# Mutating a nanobody against an Hfq-related protein

The target is an Hfq-related domain-containing protein from the Cyanobacteriota/Melainabacteria group, and its sequence here may represent a single domain. The binding site spans strands and loops, mixing hydrophobic and polar side chains.

Target sequence: MELKGPSEAEVKKFIKFEARMEFITVAGHHFRGTLLWADNSAFHIKLDESEKTITILKTAIVYYAAI

Starting nanobody: QVQLQESGGGLVQAGGSLRLSCAASGRTSNILLMGWFRQAPGKEREFVATILWSVGSTYYTDSVKGRFTISRDNAKNTVYLQMNSLKPDDTAVYYCAAFVLEYDSGGRRHVTAYWGQGTQVTVSS

The predicted pose of the binder on its target:
């Protein structure tokens, strides 16, 4: 699945600088939060409205970017 | 802005078929995906089917796989949902949605979700 979003180098920068991000999934979920880290398969995000961390599989993402 | 115009809902007996249509108009050059969501009485709105606009990949919630087919006509900015083998559990208001990449005055990108008015689908037993 084609991922619309920043390069791998940009993702590392966003984690380092605690950038606020938005993500859209293939199911139309709209998440906003801080990208905590990423691994080969997923992004790990702290949601804006809570202290909860969620995991979003990269294969489920249509679009993501710093906001 | 993007406007969505839905059509095709109605009352149908179990086992029957309906075809929903949704046309997008306005500033449609950067549609990321379109799709269908539904909300039954007393429940939260749930994902039904989406289609990624540029590549045409389709996604379905498990309960409709094999029965519903989403398709598109990019030239008309229109998405369709063919619903076959309908069940009473499919009864809901069906909403079209478009997720559009937009730019503010400073050139920053964001995604805006646009929603149709909803169309009632009722499946009698």
């Amino acid at each position: 699945m084609e991922l619309k979003g920043p390069s791998e180098a940009e993702v590392k920068k966003f984690i380092k600088f605690e950038a606020r991000m938005e993500f859209i999934t293939v199911a139309g979920h709209h998440f906003r939060g801080t990208l905590l880290w990423a691994d080969n398969s997923a992004f790990h995000i702290k949601l804006d409205e809570s202290e909860k961390t969620i995991t979003i599989l990269k294969t489920a993402i249509v679009y993501y970017a710093a906001i | 802005q993007v406007q969505l115009q839905e059509s095709g809902g109605g009352l149908v007996q179990a086992g029957g078929s309906l075809r929903l249509s949704c046309a997008a108009s306005g500033r449609t050059s950067n549609i990321l995906l379109m799709g269908w969501f539904r909300q039954a009485p007393g429940k939260e709105r749930e994902f039904v089917a989406t289609i990624l606009w540029s590549v045409g990949s389709t996604y379905y919630t498990d309960s409709v796989k094999g029965r519903f087919t989403i398709s598109r006509d990019n030239a008309k900015n229109t998405v369709y949902l063919q619903m076959n083998s309908l069940k009473p559990d499919d009864t809901a208001v069906y909403y079209c949605a478009a997720f559009v990449l937009e730019y503010d005055s400073g050139g920053r990108r964001h995604v805006t979700a646009y929603w149709g008015q909803g169309t009632q689908v009722t499946v009698s037993s």

Numbering runs sequentially along each chain, without an antibody scheme. The starting binder meets target Glu22, Ile24, Val26, Ala27, Gly28, Val62 and Tyr63, mostly through its three variable loops, CDR1 to CDR3. Each mutant is built from the current lead and compared with it. All structures and binding outcomes here are computed, not measured.

1. The first mutant combines Leu32→Ile and Leu33→Met in CDR1 with Ala113→Val in CDR3. Leu32 rests on target Tyr63, Leu33 on target Val26 and Val62, and Ala113 has no stable contact. Together the mutations strengthen predicted binding, making this the current lead. Ile32 keeps its partner, Met33 retains only target Val26, and Val113 grazes target His30. These contacts do not clearly explain the gain, and no single mutation can be credited.

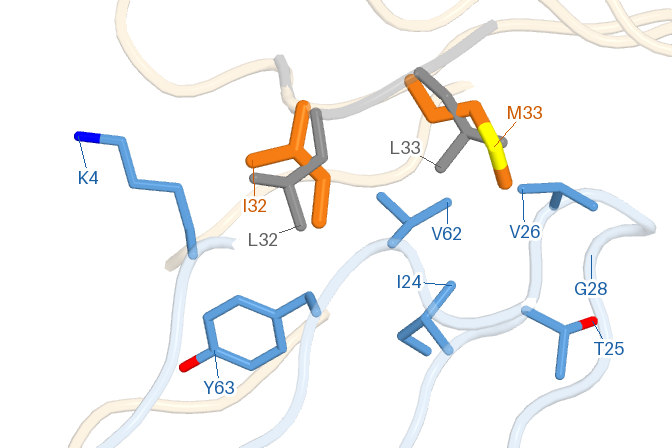
Leu33→Met and Leu32→Ile near target Val26, Val62 and Tyr63, with old side chains gray, new ones orange and target residues blue. In every panel, a dashed line is a polar contact in that particular model; some don't hold up in repeat predictions, and the text doesn't count them.

2. Ser57→Asn in CDR2 comes with Arg109→Pro and Val111→Ala in CDR3. Ser57 has no regular partner, and Arg109 hydrogen-bonds to target Tyr63. Val111 lies against target Glu22, Ile24 and Tyr63, with a backbone hydrogen bond to that glutamate. Carrying all three, the binder is predicted to be no different from the current lead, which stays. Asn57 and Pro109 make only glancing contacts, and binder Leu52 leaves target Met1. Ala111 keeps the backbone bond and two of its packing partners, which may be why the smaller side chain suffices.

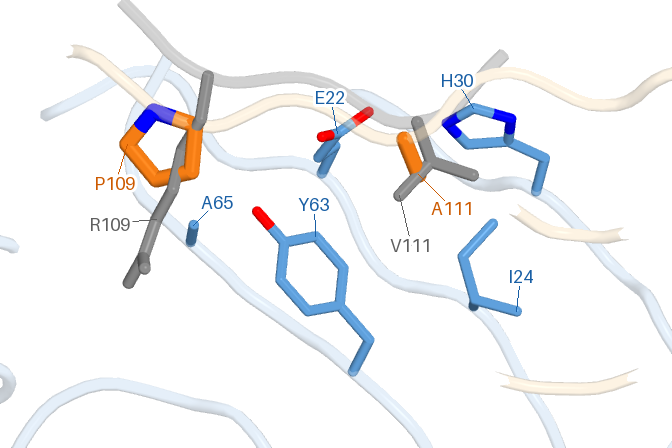
Val111→Ala and Arg109→Pro beside target Glu22, Ile24 and Tyr63.

3. Val111→Asp alters the same CDR3 residue over target Glu22, Ile24 and Tyr63. The modelled complex binds far less tightly than the current lead does. No reliable pose emerges, but aspartate would plausibly put a negative charge beside the target's glutamate and against a hydrophobic patch, a problem neither valine nor alanine poses.

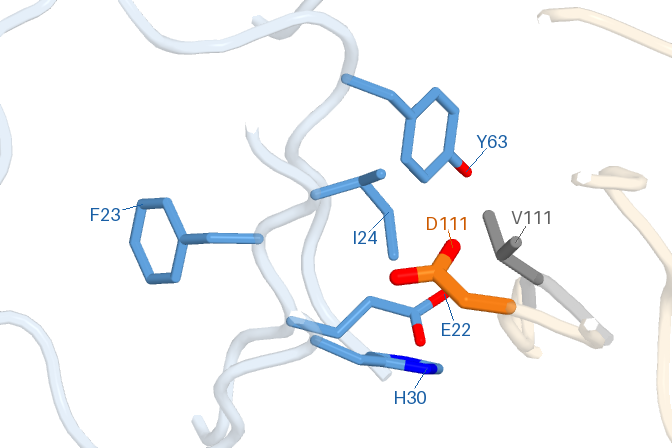
Val111→Asp laid onto the earlier design's pose, with target Glu22, Ile24 and Tyr63.

4. This mutant carries Leu52→Phe and Ser57→Arg in CDR2 and Phe99→Ser in CDR3. Leu52 touches target Met1 and Val62, Ser57 has no lasting contact, and Phe99 covers target Ile24 and Gly28. Predicted binding is far worse than that of the current lead. The binder cannot be placed with confidence. Losing the ring at 99 could matter, as could extra bulk at 52 or charge at 57.

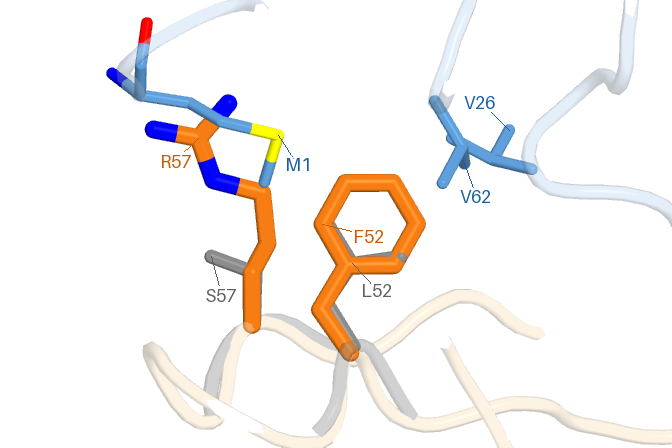
Leu52→Phe and Ser57→Arg laid onto the earlier design's pose, near target Met1, Val26 and Val62.

5. Val55→Ile adds a carbon to a CDR2 residue with no consistent target contact. Per the model, it probably does not alter affinity, and the current lead stays. Ile55 only brushes target Glu2, suggesting a position at the rim of the interface.

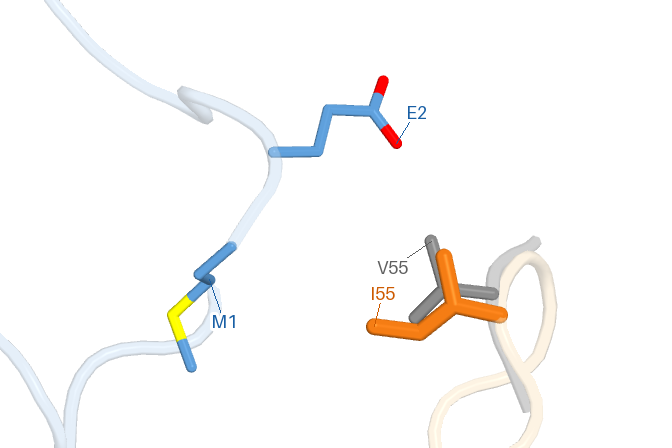
Val55→Ile with target Met1 and Glu2.

6. Phe99→Leu replaces the CDR3 ring lying on target Ile24 and Gly28. Predicted binding deteriorates sharply versus the current lead. There is no trustworthy pose to inspect. Since leucine is also hydrophobic, the position seems to need the reach or flat face of an aromatic ring.

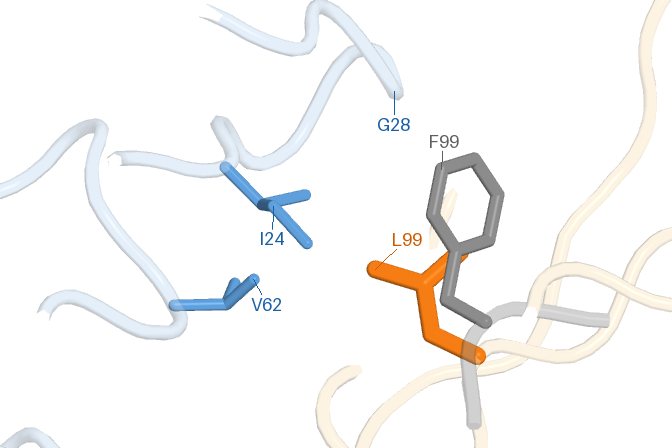
Phe99→Leu with target Ile24, Gly28 and Val62.

7. Leu101→Gly removes a CDR3 side chain that leans on target Tyr63. The mutation weakens predicted binding relative to the current lead. The pose becomes uncertain, perhaps because glycine offers the tyrosine little surface and also makes the loop more flexible.

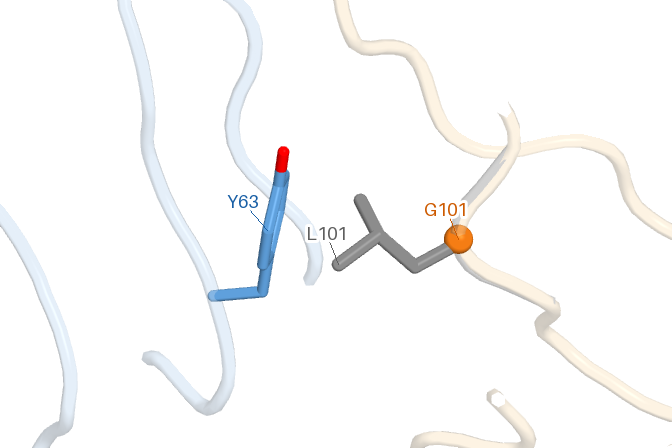
Leu101→Gly beside target Tyr63.

8. Arg109→Pro, now alone, replaces the CDR3 arginine that hydrogen-bonds to target Tyr63. Carrying it, the binder is expected to match the current lead, which is retained. Pro109 skims target Glu22 and Tyr63, and binder Leu52 loses target Met1. The arginine's hydrogen bond appears dispensable.

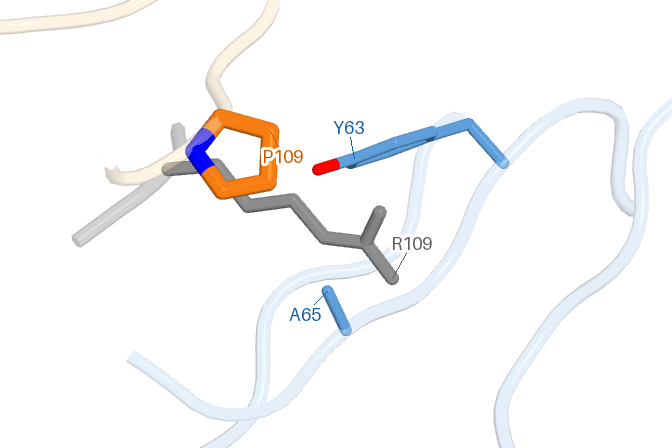
Arg109→Pro with target Tyr63 and Ala65.

9. Thr50→Trp changes a CDR2 residue that hydrogen-bonds to the backbone of target Val26. The complex is predicted to be much weaker than with the current lead. No dependable pose results. Tryptophan lacks threonine's hydroxyl and is probably too large for a spot this close to the target's backbone.

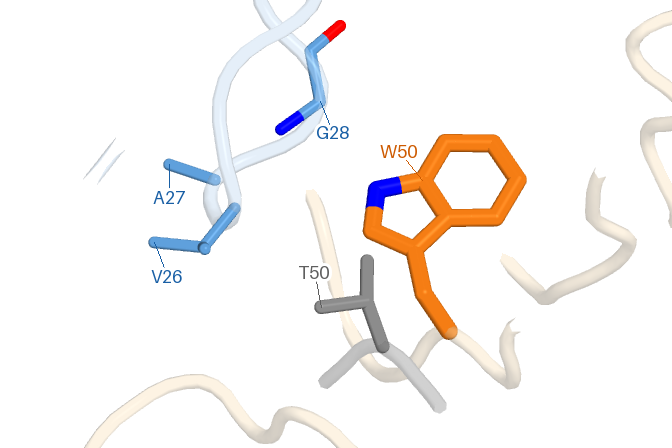
Thr50→Trp with target Val26, Ala27 and Gly28.

10. Thr50→Val swaps the hydroxyl for a methyl group on the same residue, the one bonded to target Val26. Computed binding is far worse than that of the current lead. The pose is again unresolved. Because valine nearly matches threonine in shape, the missing hydrogen bond is the simplest explanation for both results at this position.

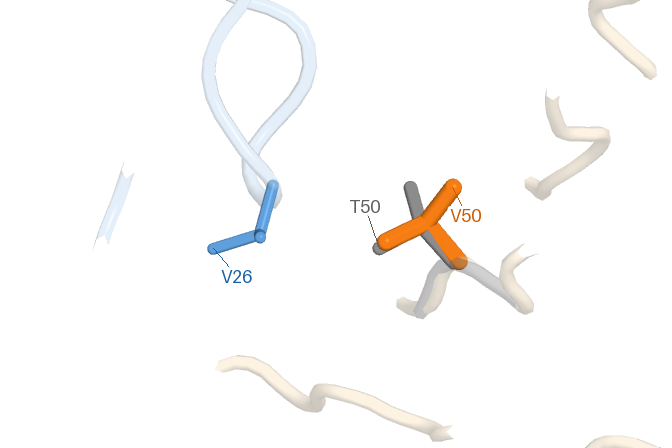
Thr50→Val laid onto the earlier design's pose, beside target Val26.

11. Met33→Tyr in CDR1 joins Leu101→Phe and Arg108→Glu in CDR3. Met33 contacts target Val26, Leu101 meets target Tyr63, and Arg108 hydrogen-bonds to the backbone of target Ile67. Per the model, the trio greatly lowers affinity. Without a credible pose, crowding from a new ring and the charge reversal at 108 both remain possible causes.

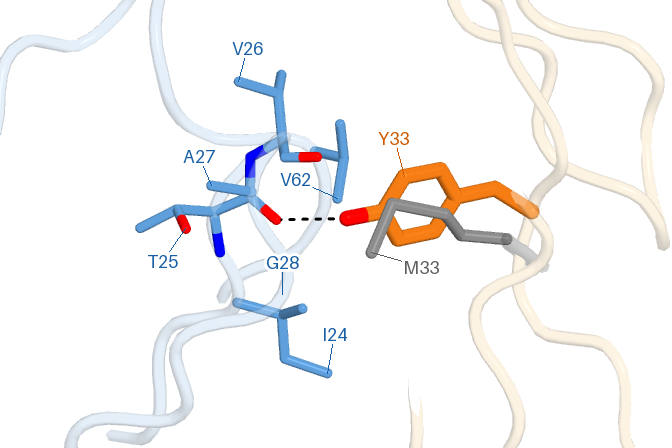
Met33→Tyr near target Ile24, Val26 and Val62.

12. Ile32→Asn, Leu52→Phe and Leu101→Met change one residue in each CDR. Ile32 and Leu101 both touch target Tyr63, while Leu52 sits against target Met1 and Val62. Predicted binding falls steeply versus the current lead. The binder has no well-defined placement. A polar residue at 32 or altered shapes at 52 and 101 could disturb hydrophobic packing, but this mutant cannot separate them.

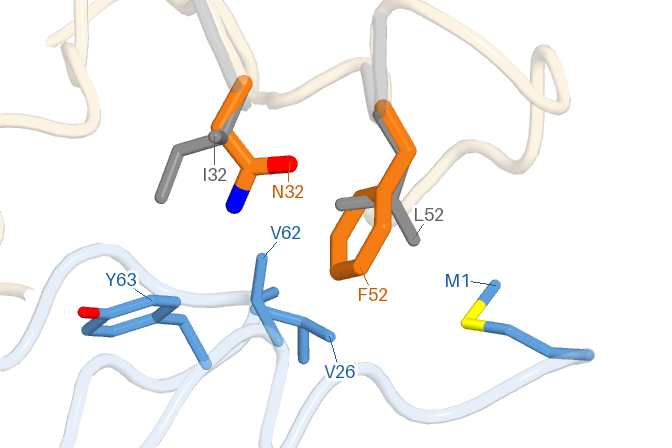
Leu52→Phe and Ile32→Asn laid onto the earlier design's pose, near target Met1, Val62 and Tyr63.

13. Leu101→Phe, by itself, changes the CDR3 leucine on target Tyr63. It strengthens predicted binding, and the mutant becomes the current lead. Phe101 stays on the tyrosine, where a broader aromatic surface probably fits better. Binder Ile32 shifts from target Tyr63 to Leu3, binder Val111 gains a backbone hydrogen bond to target Arg32, and binder Met33 releases target Val26. Mutant 11's loss therefore likely involves its other mutations.

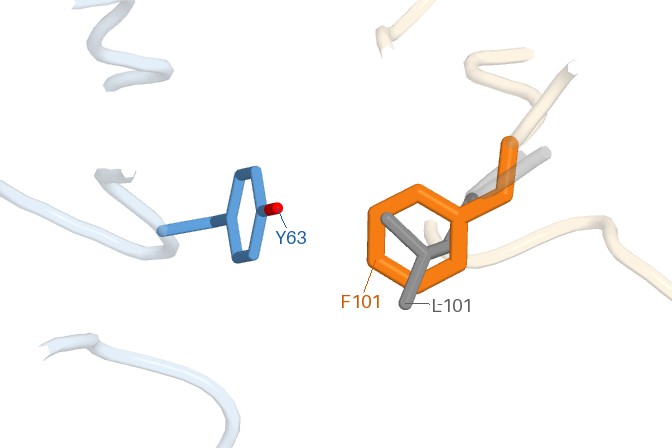
Leu101→Phe beside target Tyr63.

14. Phe99→Tyr adds a hydroxyl to the CDR3 ring covering target Ile24 and Gly28. Carrying it, the binder is predicted to be stronger than the current lead and takes its place. Tyr99 preserves both contacts and hydrogen-bonds to the backbone of target Gly28, while binder Arg108 gains packing against target Ile67. The likely benefit is a polar anchor added without sacrificing the ring.

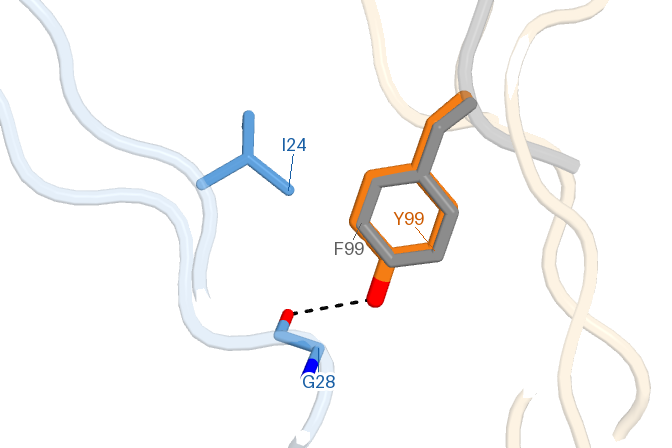
Phe99→Tyr with target Ile24 and Gly28.

15. Arg108→Pro replaces the CDR3 residue that rests against the target's last residue, Ile67, and bonds to its backbone. The modelled complex holds together far less tightly than with the current lead. Pro108 finds no lasting partner, and binder Phe37, Phe101 and Val111 lose packing with target Gly28, Leu3 and Glu22, respectively. Such scattered losses suggest that removing the anchor, or constraining the loop with proline, shifts the wider interface.

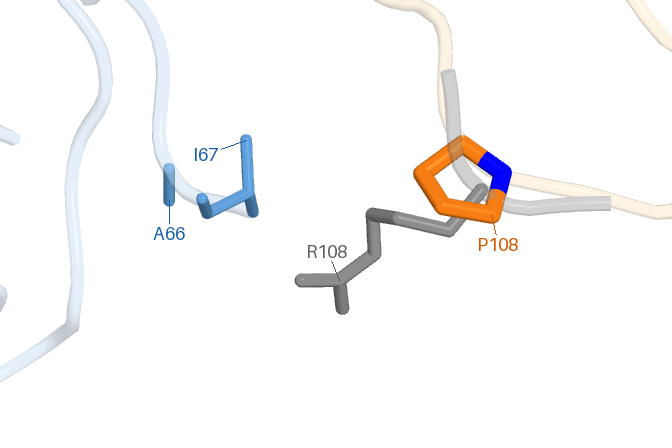
Arg108→Pro with target Ala66 and Ile67.

16. Ser57→Asn, on its own, changes a CDR2 residue with no settled target partner. Predicted binding is on par with that of the current lead, so serine stays. Asn57 likewise makes no stable contact, which probably explains the tolerance. Binder Leu52 and Phe101 lose target Met1 and Leu3, respectively, at no apparent cost.

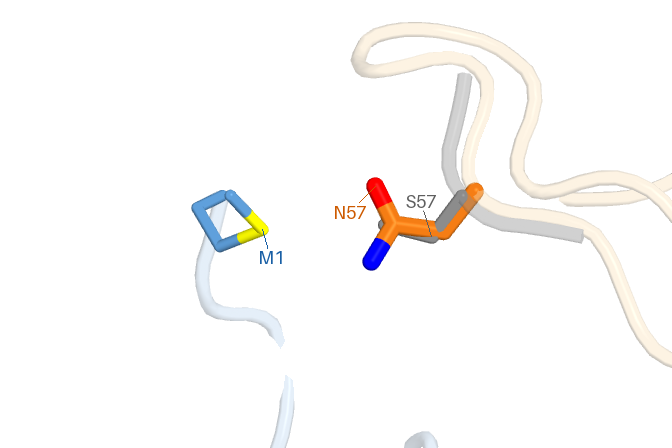
Ser57→Asn with target Met1.

17. Tyr59→Asp replaces the CDR2 ring that lies against target Val26. Per the model, affinity drops far below that of the current lead. No convincing pose is found, but a short, charged side chain is presumably a poor cover for the hydrophobic valine.

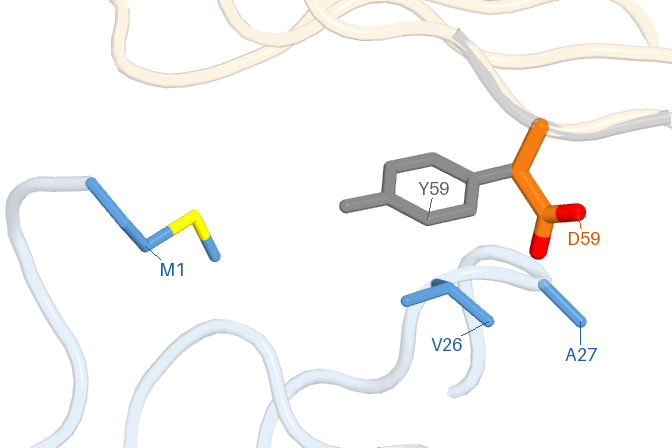
Tyr59→Asp laid onto the earlier design's pose, near target Met1, Val26 and Ala27.

18. Leu52→Phe, alone this time, enlarges the CDR2 residue touching target Met1 and Val62. Predicted binding deteriorates greatly versus the current lead. Phe52 keeps both partners, while binder Arg108 loses its packing against target Ile67. The contacts hardly explain so large a drop, though the ring may nudge the binder out of position. It may also have contributed in mutants 4 and 12.

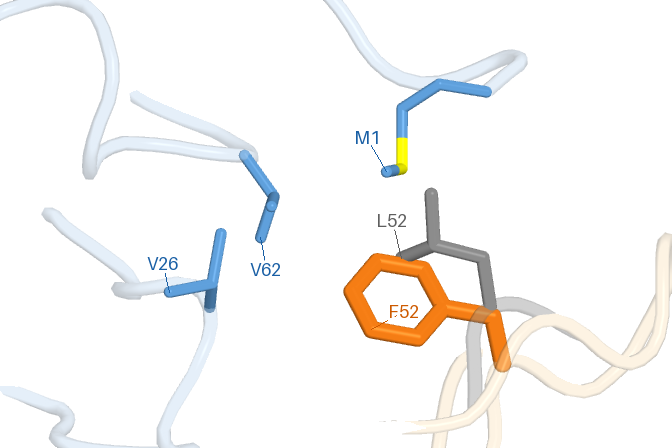
Leu52→Phe with target Met1, Val26 and Val62.

The best design is mutant 14, carrying Leu32→Ile, Leu33→Met, Phe99→Tyr, Leu101→Phe and Ala113→Val. It is predicted to bind far better than the starting nanobody, with moderate confidence in its interface.

Final sequence: QVQLQESGGGLVQAGGSLRLSCAASGRTSNIIMMGWFRQAPGKEREFVATILWSVGSTYYTDSVKGRFTISRDNAKNTVYLQMNSLKPDDTAVYYCAAYVFEYDSGGRRHVTVYWGQGTQVTVSS

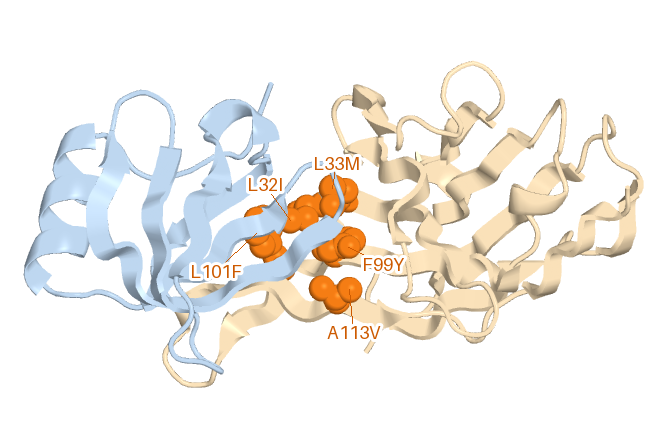
The final complex, with the target pale blue, the binder pale orange and side chains that differ from the start as orange spheres.

The predictions favor a binder that covers this target's hydrophobic residues and hydrogen-bonds to its backbone. Aromatic rings do much of the covering: binder Tyr99 on target Ile24 and Gly28, Phe101 on target Tyr63 and Leu3, and Tyr59 on target Val26. Binder Thr50, Tyr99 and Arg108 anchor the backbone at target Val26, Gly28 and Ile67, respectively. Leucine suits binder position 52, and a small nonpolar residue suits 111, which makes backbone hydrogen bonds with target Glu22 and Arg32. Binder Ile32, Val113 and framework Phe37 and Phe47 add packing, though none is tested alone.

On the binder, the predictions argue against removing the hydroxyl at 50 or the ring at 99, and against phenylalanine at 52, aspartate at 59 or 111, glycine at 101 and proline at 108. Isoleucine at 55, asparagine at 57 and proline at 109 are tolerated but bring no predicted gain.